Q: A single tyrosine is the only aromatic residue in this site, a mostly helical surface of aliphatic and charged side chains. It belongs to a winged helix-turn-helix transcriptional regulator from a Clostridiales bacterium.

The target sequence is: MDNQMLRKASRMLKTMADPTRLRILLVLGEGEISVKELCEQLGMEQSAISHQLSVLRRERLVTSRRQGRNSLYAPCDHHIYTLIDQVREHVEEL

The starting binder, a nanobody, is: QVQLQESGGGLVQPGGSLRLSCAASGDTSRIFAVGWYRQSPGKQRELVATIFAFGIVVHVYSVKGRFTISRENAKNAWYLQMNSLKPEDTGVYYCHARDFGGEKSWGQGTQVTVSS

Predicted structure:
Amino acid sequence: MDNQMLRKASRMLKTMADPTRLRILLVLGEGEISVKELCEQLGMEQSAISHQLSVLRRERLVTSRRQGRNSLYAPCDHHIYTLIDQVREHVEEL
Amino acid sequence: QVQLQESGGGLVQPGGSLRLSCAASGDTSRIFAVGWYRQSPGKQRELVATIFAFGIVVHVYSVKGRFTISRENAKNAWYLQMNSLKPEDTGVYYCHARDFGGEKSWGQGTQVTVSS
């Protein structure tokens, strides 16, 4: 097993384990959304949401694109939601 | 495919309370999110509150602190407790579900009227 790959996997999982970042990922599961709309839905300040999004983007969990003056965010791919679904199923068995 | 049935709407005075229920049937095992939306006369349908997997809840600012969304796992039912109701809360309230496969379902709606 590559020690660098294990650390990268561990870092990704730690990033997902944060409750605020998990909430962001769940809301993004509904589709592409602006920072403004995320702030409204999650009841958080724009600077706090932008910080969390930058962390998620650095770990390649979300992507962004510009639309005019707005940044729109989306999940990077569907793999994380398959993982989240398995975690949900496991937790609900408890 | 999930089927949704709302109940609990009605006429209430300002300051009053109502509890809306959404019962789900069909293939409910993969539900990702259940939300309540409302539509006032002449306006677009708008999000009120959503509860996601893991019990994570979002509300719009206008109802935060007054409305509470919850889930009863044993009954495949979701509730919207509406307190301190205002005339501007009047509208048709719809239950909406999305599953992990991306399938969406809407209920038929239940009327809420807040009037003195």

How should I read the trials?

A: Every structure and outcome here is a model's prediction, and none is an experimental measurement. Each trial is compared with the baseline, the best design up to that point. Positions run sequentially along each chain, with no antibody numbering scheme. The starting nanobody has no reliable placement on the target, so its contacts are unknown.

Q: The first mutation is p.Arg98Leu, in the binder's CDR3. Would it bind better or worse?

A: Neither; the prediction is about the same. Exchanging a positive charge for a hydrophobic side chain leaves the placement uncertain, and the baseline stays.

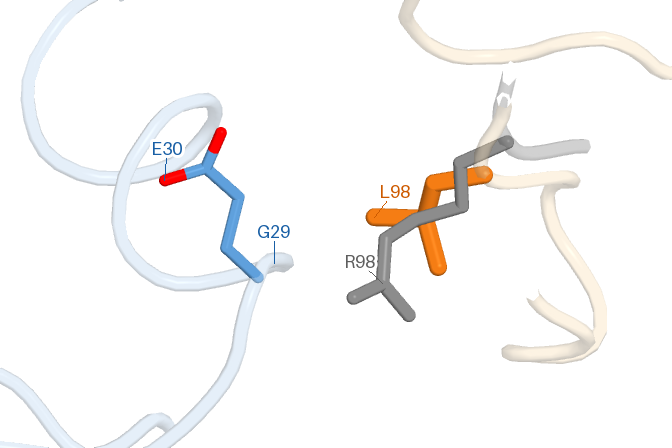
The site of p.Arg98Leu with target Gly29 and Glu30; close-ups show the old side chain in gray, the new one in orange and target residues in blue. Throughout, dashed lines are the polar contacts of just the one model drawn; the description keeps to bonds found in a majority of the models.

Q: How does p.Thr50Asp, in CDR2, affect recognition?

A: Predicted recognition suffers. The added negative charge may be unwelcome, but there is no dependable structure to explain why.

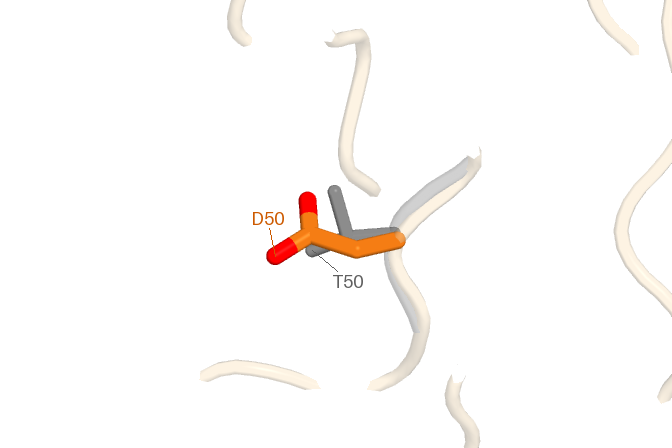
The site of p.Thr50Asp, with the old binder laid onto the new pose and no target residue close enough to draw.

Q: What does p.Phe32Asn, in CDR1, do to the strength of the complex?

A: It is predicted to weaken it. The placement remains unresolved, so it is only a guess that the small amide removes useful hydrophobic surface.

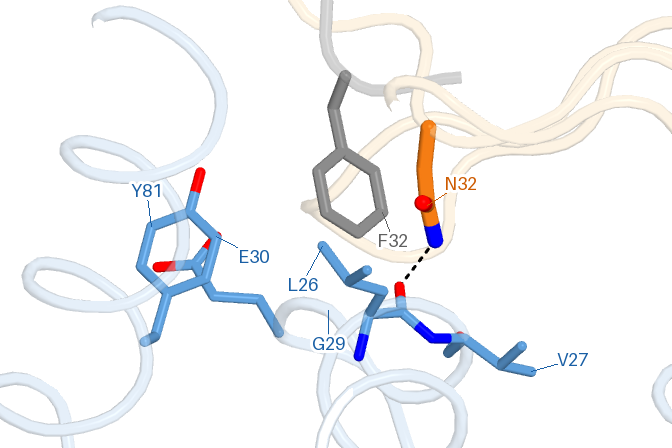
The site of p.Phe32Asn with target Leu26, Val27, Gly29, Glu30 and Tyr81.

Q: Is binding preserved with p.Arg30Lys and p.Ile31Thr in CDR1, plus p.Phe54Leu in CDR2?

A: No, predicted binding is reduced. With simultaneous changes and no trustworthy contacts, no single mutation can be blamed.

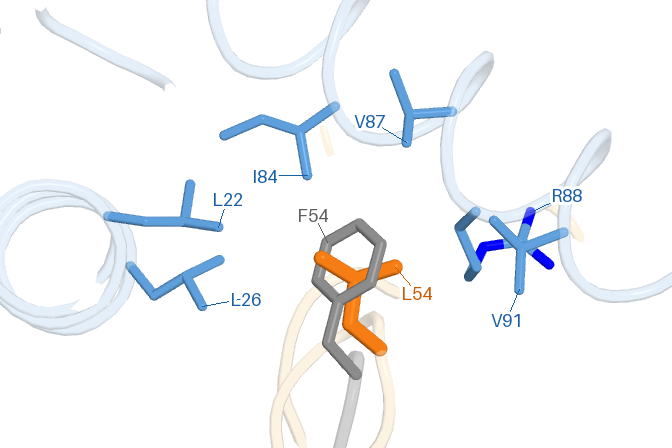
The site of p.Phe54Leu with target residues including Leu26, Ile84, Val87 and Arg88.

Q: What happens to affinity with p.Ile56Leu, in CDR2?

A: Predicted affinity rises, and this becomes the baseline. The nanobody now has a well-defined position, with its Leu56 against target Arg23 and Leu26. Leucine branches farther from the backbone than isoleucine, which may let it settle more comfortably there.

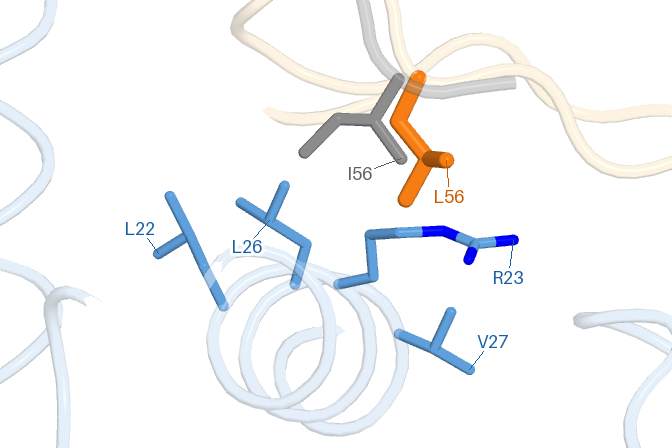
The site of p.Ile56Leu with target Leu22, Arg23, Leu26 and Val27.

Q: In this baseline, binder Thr50 only grazes target Glu30. Would p.Thr50Arg bind better or worse?

A: About the same, as modelled, so it is not kept. The arginine lies against Glu30 and forms a salt bridge with it. The cost of desolvating the charges and ordering a long side chain may cancel the gain.

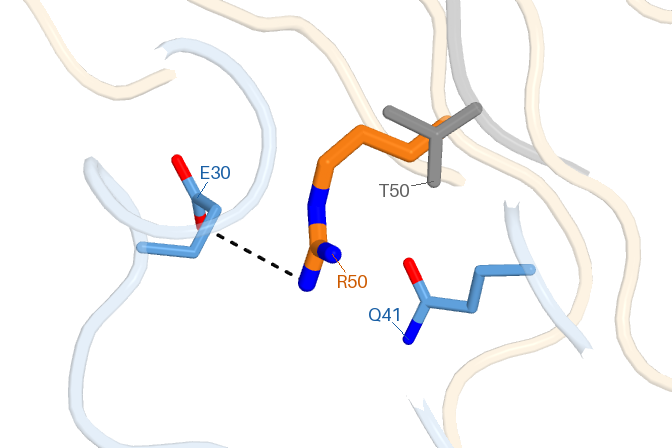
The site of p.Thr50Arg with target Glu30 and Gln41.

Q: Binder Phe32 contacts target Leu26, Gly29 and Tyr81, binder Phe52 contacts target Leu26, Val27 and Glu30, and His96 in CDR3 brushes that same glutamate. How do p.Phe32Val, p.Phe52Leu and p.His96Asp together affect recognition?

A: Predicted recognition suffers badly, and the placement becomes uncertain. Shrinking both aromatic residues could leave gaps, and the aspartate could repel Glu30, but the trial cannot separate these effects.

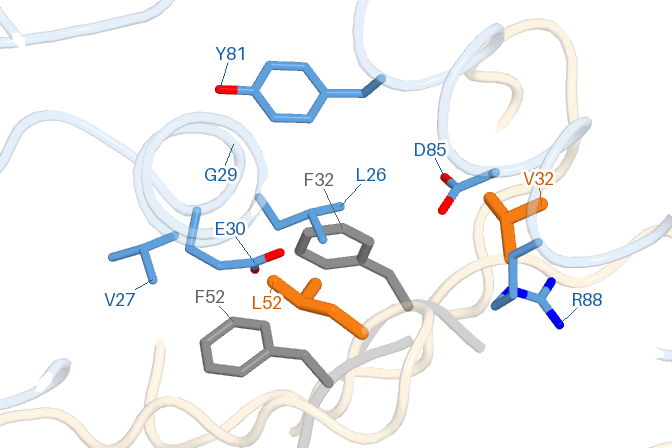
The sites of p.Phe52Leu and p.Phe32Val with target residues including Leu26, Val27, Glu30 and Tyr81.

Q: Binder Arg98 hydrogen-bonds to the backbone of target Gly29 and Glu30, and rests against the latter. What does p.Arg98Asp do to the complex?

A: It weakens it greatly in the prediction, leaving no reliable binding mode. Aspartate cannot donate those hydrogen bonds, and it probably brings a negative charge too near Glu30.

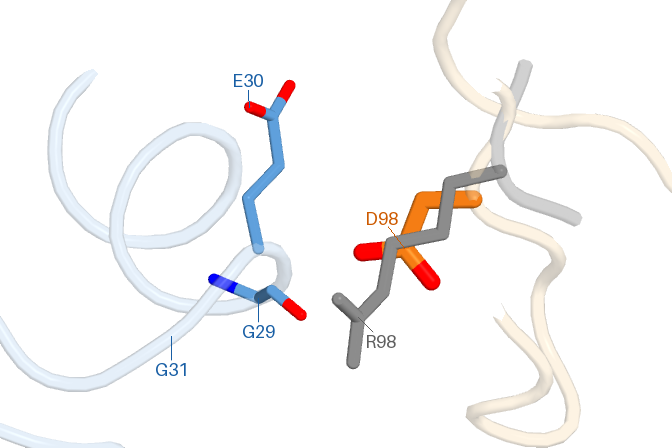
The site of p.Arg98Asp with target Gly29, Glu30 and Gly31.

Q: Binder Leu56 sits against target Arg23 and Leu26. Is binding preserved with p.Leu56Asn?

A: No, predicted binding is sharply reduced, and the defined placement is lost. Asparagine is similar in size but polar, which suggests that this spot needs a hydrophobic side chain.

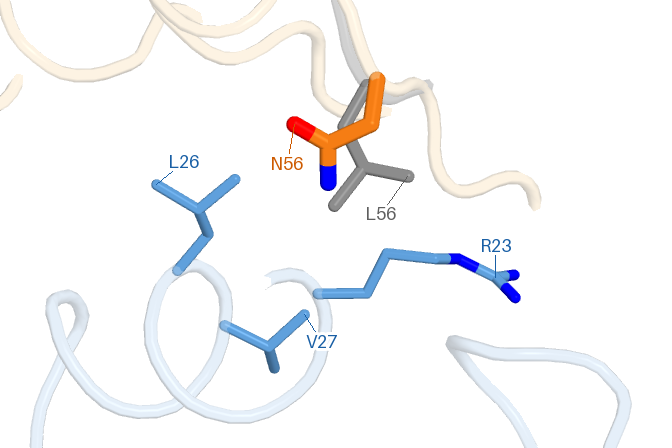
The p.Leu56Asn variant laid onto the earlier design's pose, with target Arg23, Leu26 and Val27.

Q: Back at binder Phe32, beside target Leu26, Gly29 and Tyr81, what happens to affinity with p.Phe32Tyr?

A: Predicted affinity falls steeply, with no dependable structure. The mutation adds only a hydroxyl, which may lack room or a hydrogen-bond partner. Given the earlier loss with asparagine, the position seems to prefer a wholly nonpolar ring.

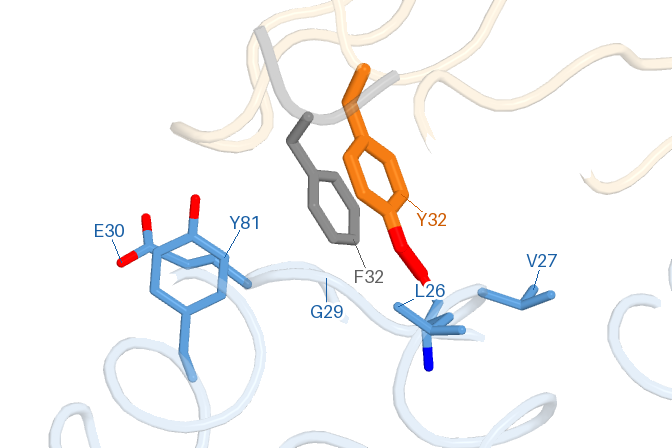
The site of p.Phe32Tyr with target Leu26, Val27, Gly29, Glu30 and Tyr81.

Q: This trial combines p.Phe32Pro, p.Phe54Gly and p.His59Tyr. Besides the Phe32 contacts, binder Phe54 meets target Leu26, Ile84, Val87 and Arg88, while His59 in CDR2 skims target Glu40 and Gln41. Better or worse?

A: Far worse in the prediction, and the nanobody cannot be placed reliably. Losing both rings is a plausible cause, though proline and glycine may also alter the loops, and the tyrosine's share is unknown.

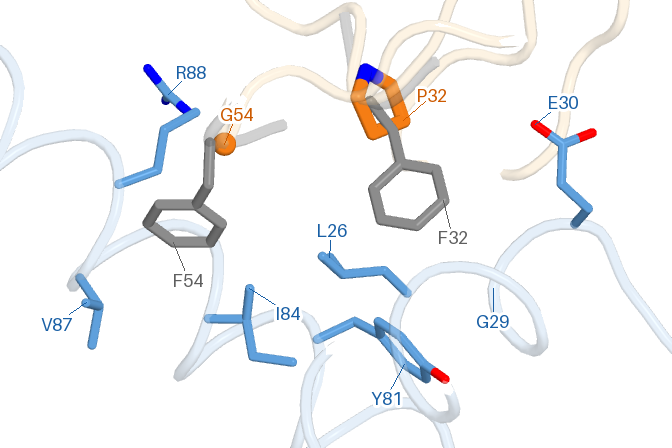
The sites of p.Phe54Gly and p.Phe32Pro, with the variant laid onto the earlier design's pose and target residues including Leu26, Tyr81, Ile84 and Arg88.

Q: Binder Phe52 covers target Leu26, Val27 and Glu30. How does p.Phe52Asn alone affect recognition?

A: Predicted recognition suffers, and the placement is again uncertain. A short polar amide is probably a poor cover for the leucine and valine.

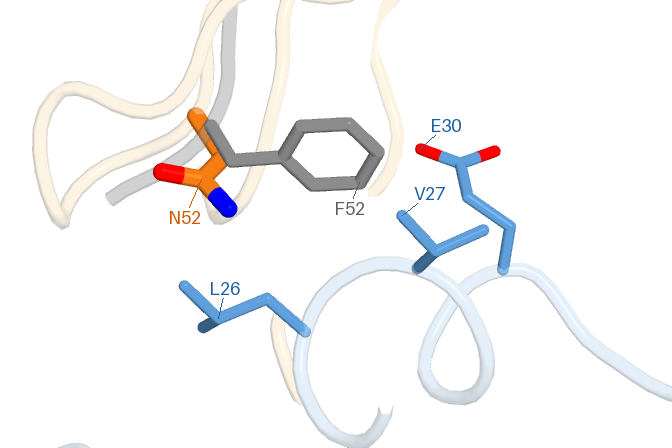
The p.Phe52Asn variant laid onto the earlier design's pose, with target Leu26, Val27 and Glu30.

Q: Binder Phe54 lies among target Leu26, Ile84, Val87 and Arg88. What does p.Phe54Ser alone do to the complex?

A: It is predicted to weaken it severely, and no clear binding mode survives. Serine likely leaves this largely hydrophobic patch unfilled. That fits the losses in the combinations that put leucine or glycine here.

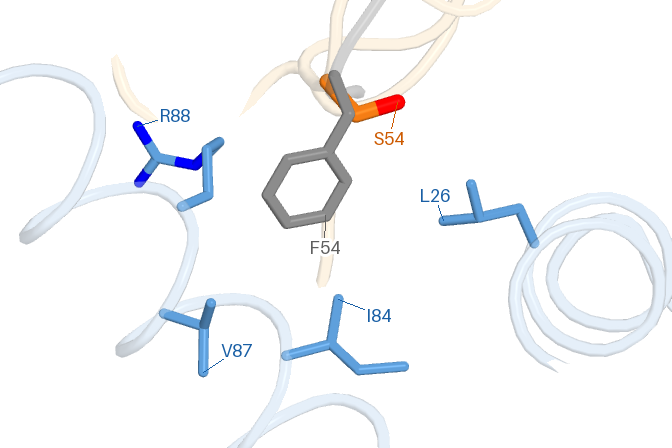
The p.Phe54Ser variant laid onto the earlier design's pose, with target Leu26, Ile84, Val87 and Arg88.

Q: Binder Ser29 in CDR1 just reaches target Arg88, binder Leu56 meets target Arg23 and Leu26, and binder Arg98 bonds to the target backbone at Gly29 and Glu30. Is binding preserved with p.Ser29Gly, p.Leu56Ile and p.Arg98Trp?

A: No, predicted binding is reduced. The new glycine's backbone hydrogen-bonds to Arg88, and the isoleucine keeps the leucine's partners. The tryptophan leans on target Gly29 and Glu30 without the arginine's hydrogen bonds, and binder Phe54 loses target Leu26. The missing bonds or the return to isoleucine could be responsible, but neither is isolated.

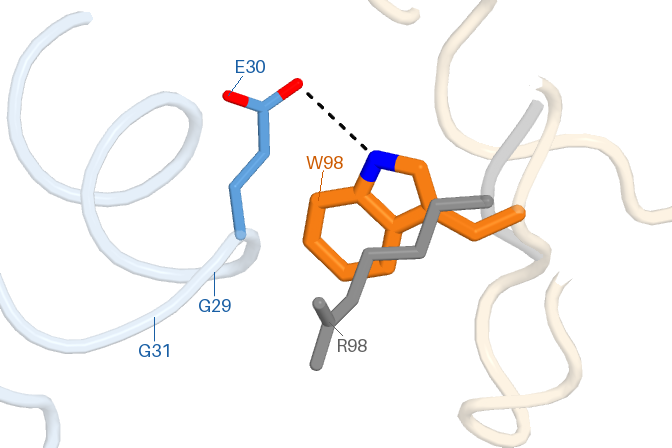
The site of p.Arg98Trp with target Gly29, Glu30 and Gly31.

Q: Starting again from binder Arg98 and its bonds to the target backbone, what happens to affinity with p.Arg98His?

A: Predicted affinity rises substantially, making this the baseline. His98 rests against target Glu30 and hydrogen-bonds to it. Elsewhere, the backbone of binder Ser29 bonds to target Arg88, and binder Phe32 gains contact with Glu30, although binder Phe100 loses Arg88. A compact hydrogen-bond donor may seat the loops better than a long, flexible arginine.

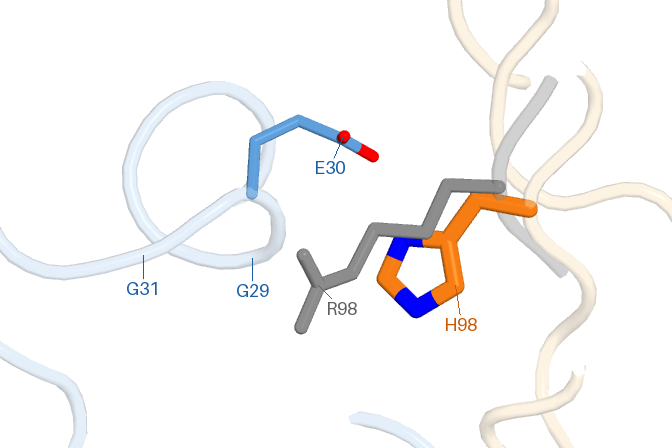
The site of p.Arg98His with target Gly29, Glu30 and Gly31.

Q: Binder Ala53, in CDR2, makes only glancing contact with target Leu26 and Arg88. Would p.Ala53Val bind better or worse?

A: Better, by prediction, and it joins the baseline. Valine presses against Arg88, probably filling space along the nonpolar part of that side chain. The gain comes even though binder Phe54 loses target Leu26 and binder Arg30 moves near the like-charged Arg88.

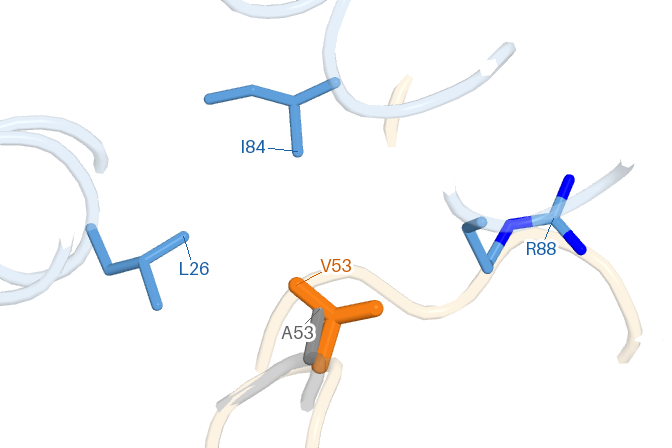
The site of p.Ala53Val with target Leu26, Ile84 and Arg88.

Q: Binder Gly102, in CDR3, has no consistent contact with the target. How does p.Gly102Leu affect recognition?

A: Predicted recognition suffers, though the leucine makes no lasting contact either. Binder His98 gains a bond to the backbone of target Gly29, and binder Phe100 regains target Arg88. Binder Arg30 moves away from that arginine, while binder Phe32 loses target Glu30. These mixed shifts do not explain the loss; the loop may need glycine's backbone freedom.

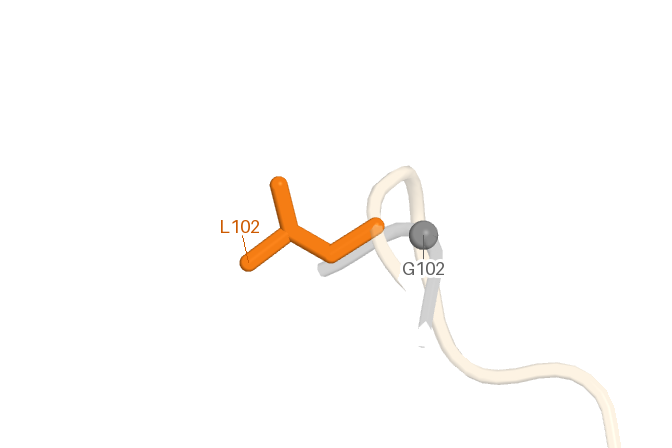
The site of p.Gly102Leu, with no target residue close enough to draw.

Q: Binder Arg30 forms a salt bridge with target Asp85, close to target Arg88. In CDR2, Val58 touches target Gln41, and His59 skims target Glu40 and Gln41. What do p.Arg30Lys, p.Val58Thr and p.His59Ser do to the complex?

A: They are predicted to strengthen it, and all enter the baseline. Lys30 keeps the salt bridge and the nearby like charge, and Ser59 remains peripheral. Thr58 keeps a valine-like shape while adding a hydrogen bond to Gln41. Binder framework residues Val60 and Tyr61 now meet target Glu40, with Tyr61 also making a backbone hydrogen bond. These additions may explain the gain, but no single mutation can take the credit.

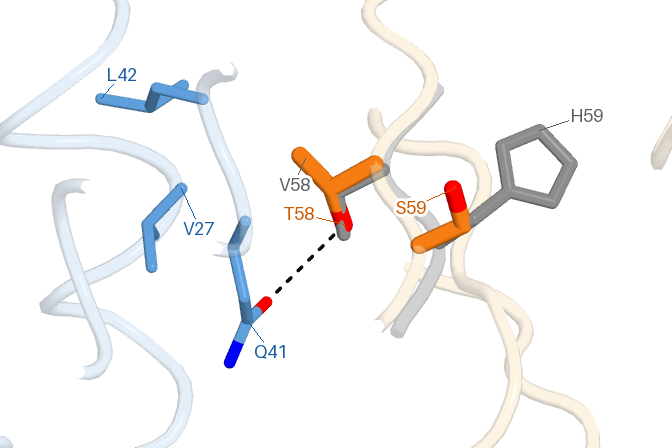
The sites of p.Val58Thr and p.His59Ser with target Val27, Gln41 and Leu42.

Q: Binder Phe100, in CDR3, lies across target Tyr81, Ile84 and Asp85. Is binding preserved with p.Phe100Leu?

A: No, predicted binding is greatly reduced. Leucine retains only the contact with Asp85, so the broad ring appears necessary to reach Tyr81 and Ile84. The baseline stays.

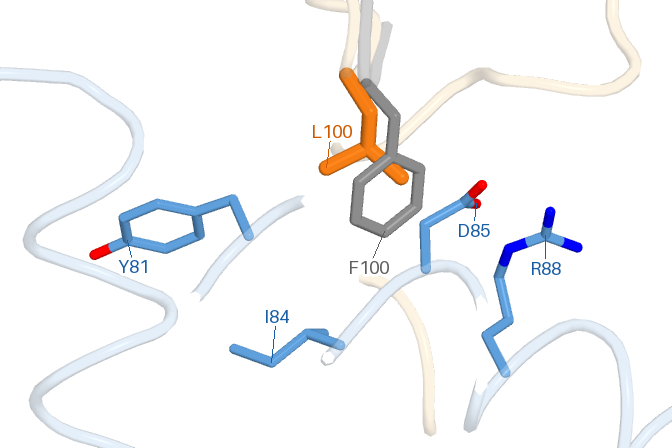
The site of p.Phe100Leu with target Tyr81, Ile84, Asp85 and Arg88.

Q: Which design comes out best overall?

A: The one carrying p.Arg30Lys, p.Ala53Val, p.Ile56Leu, p.Val58Thr, p.His59Ser and p.Arg98His. It is predicted to bind far better than the starting nanobody, with a confidently modelled interface.

Its sequence is: QVQLQESGGGLVQPGGSLRLSCAASGDTSKIFAVGWYRQSPGKQRELVATIFVFGLVTSVYSVKGRFTISRENAKNAWYLQMNSLKPEDTGVYYCHAHDFGGEKSWGQGTQVTVSS

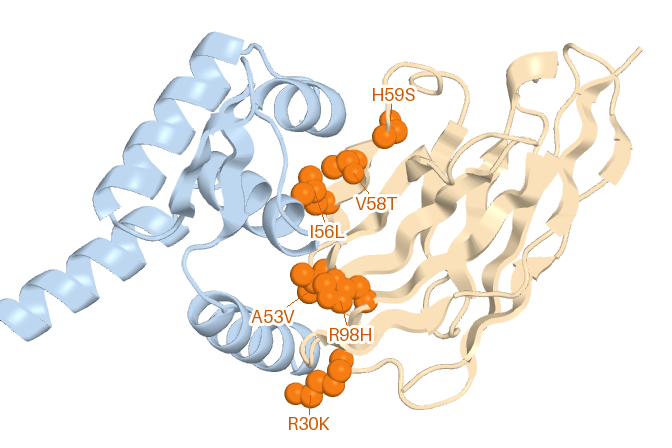
The whole final complex, with the target in pale blue, the binder in pale orange and side chains that differ from the start as orange spheres.

Q: What does this target want from a binder?

A: The predictions favor a hydrophobic core built on phenylalanines. Binder Phe32 and Phe52 cover the target around Leu26 and Glu30, Phe54 meets target Ile84, Val87 and Arg88, and Phe100 spans target Tyr81, Ile84 and Asp85. Aliphatic side chains complete it, with binder Leu56 against target Arg23, Leu26 and Leu42, and binder Val53 against target Arg88.

Among the polar contacts, the clearest preference is for histidine at binder position 98, hydrogen-bonded to target Glu30. The best design also pairs binder Lys30 with target Asp85 and binder Thr58 with target Gln41, while framework residues Val60, Tyr61 and Lys64 engage target Glu40. Their individual contributions are untested.

The predictions argue against shrinking the phenylalanines, adding polar groups to the core, placing aspartate near target Glu30, or replacing binder Gly102 with leucine. An extra salt bridge, as at binder position 50, need not help if the core and its surrounding hydrogen bonds are no better for it.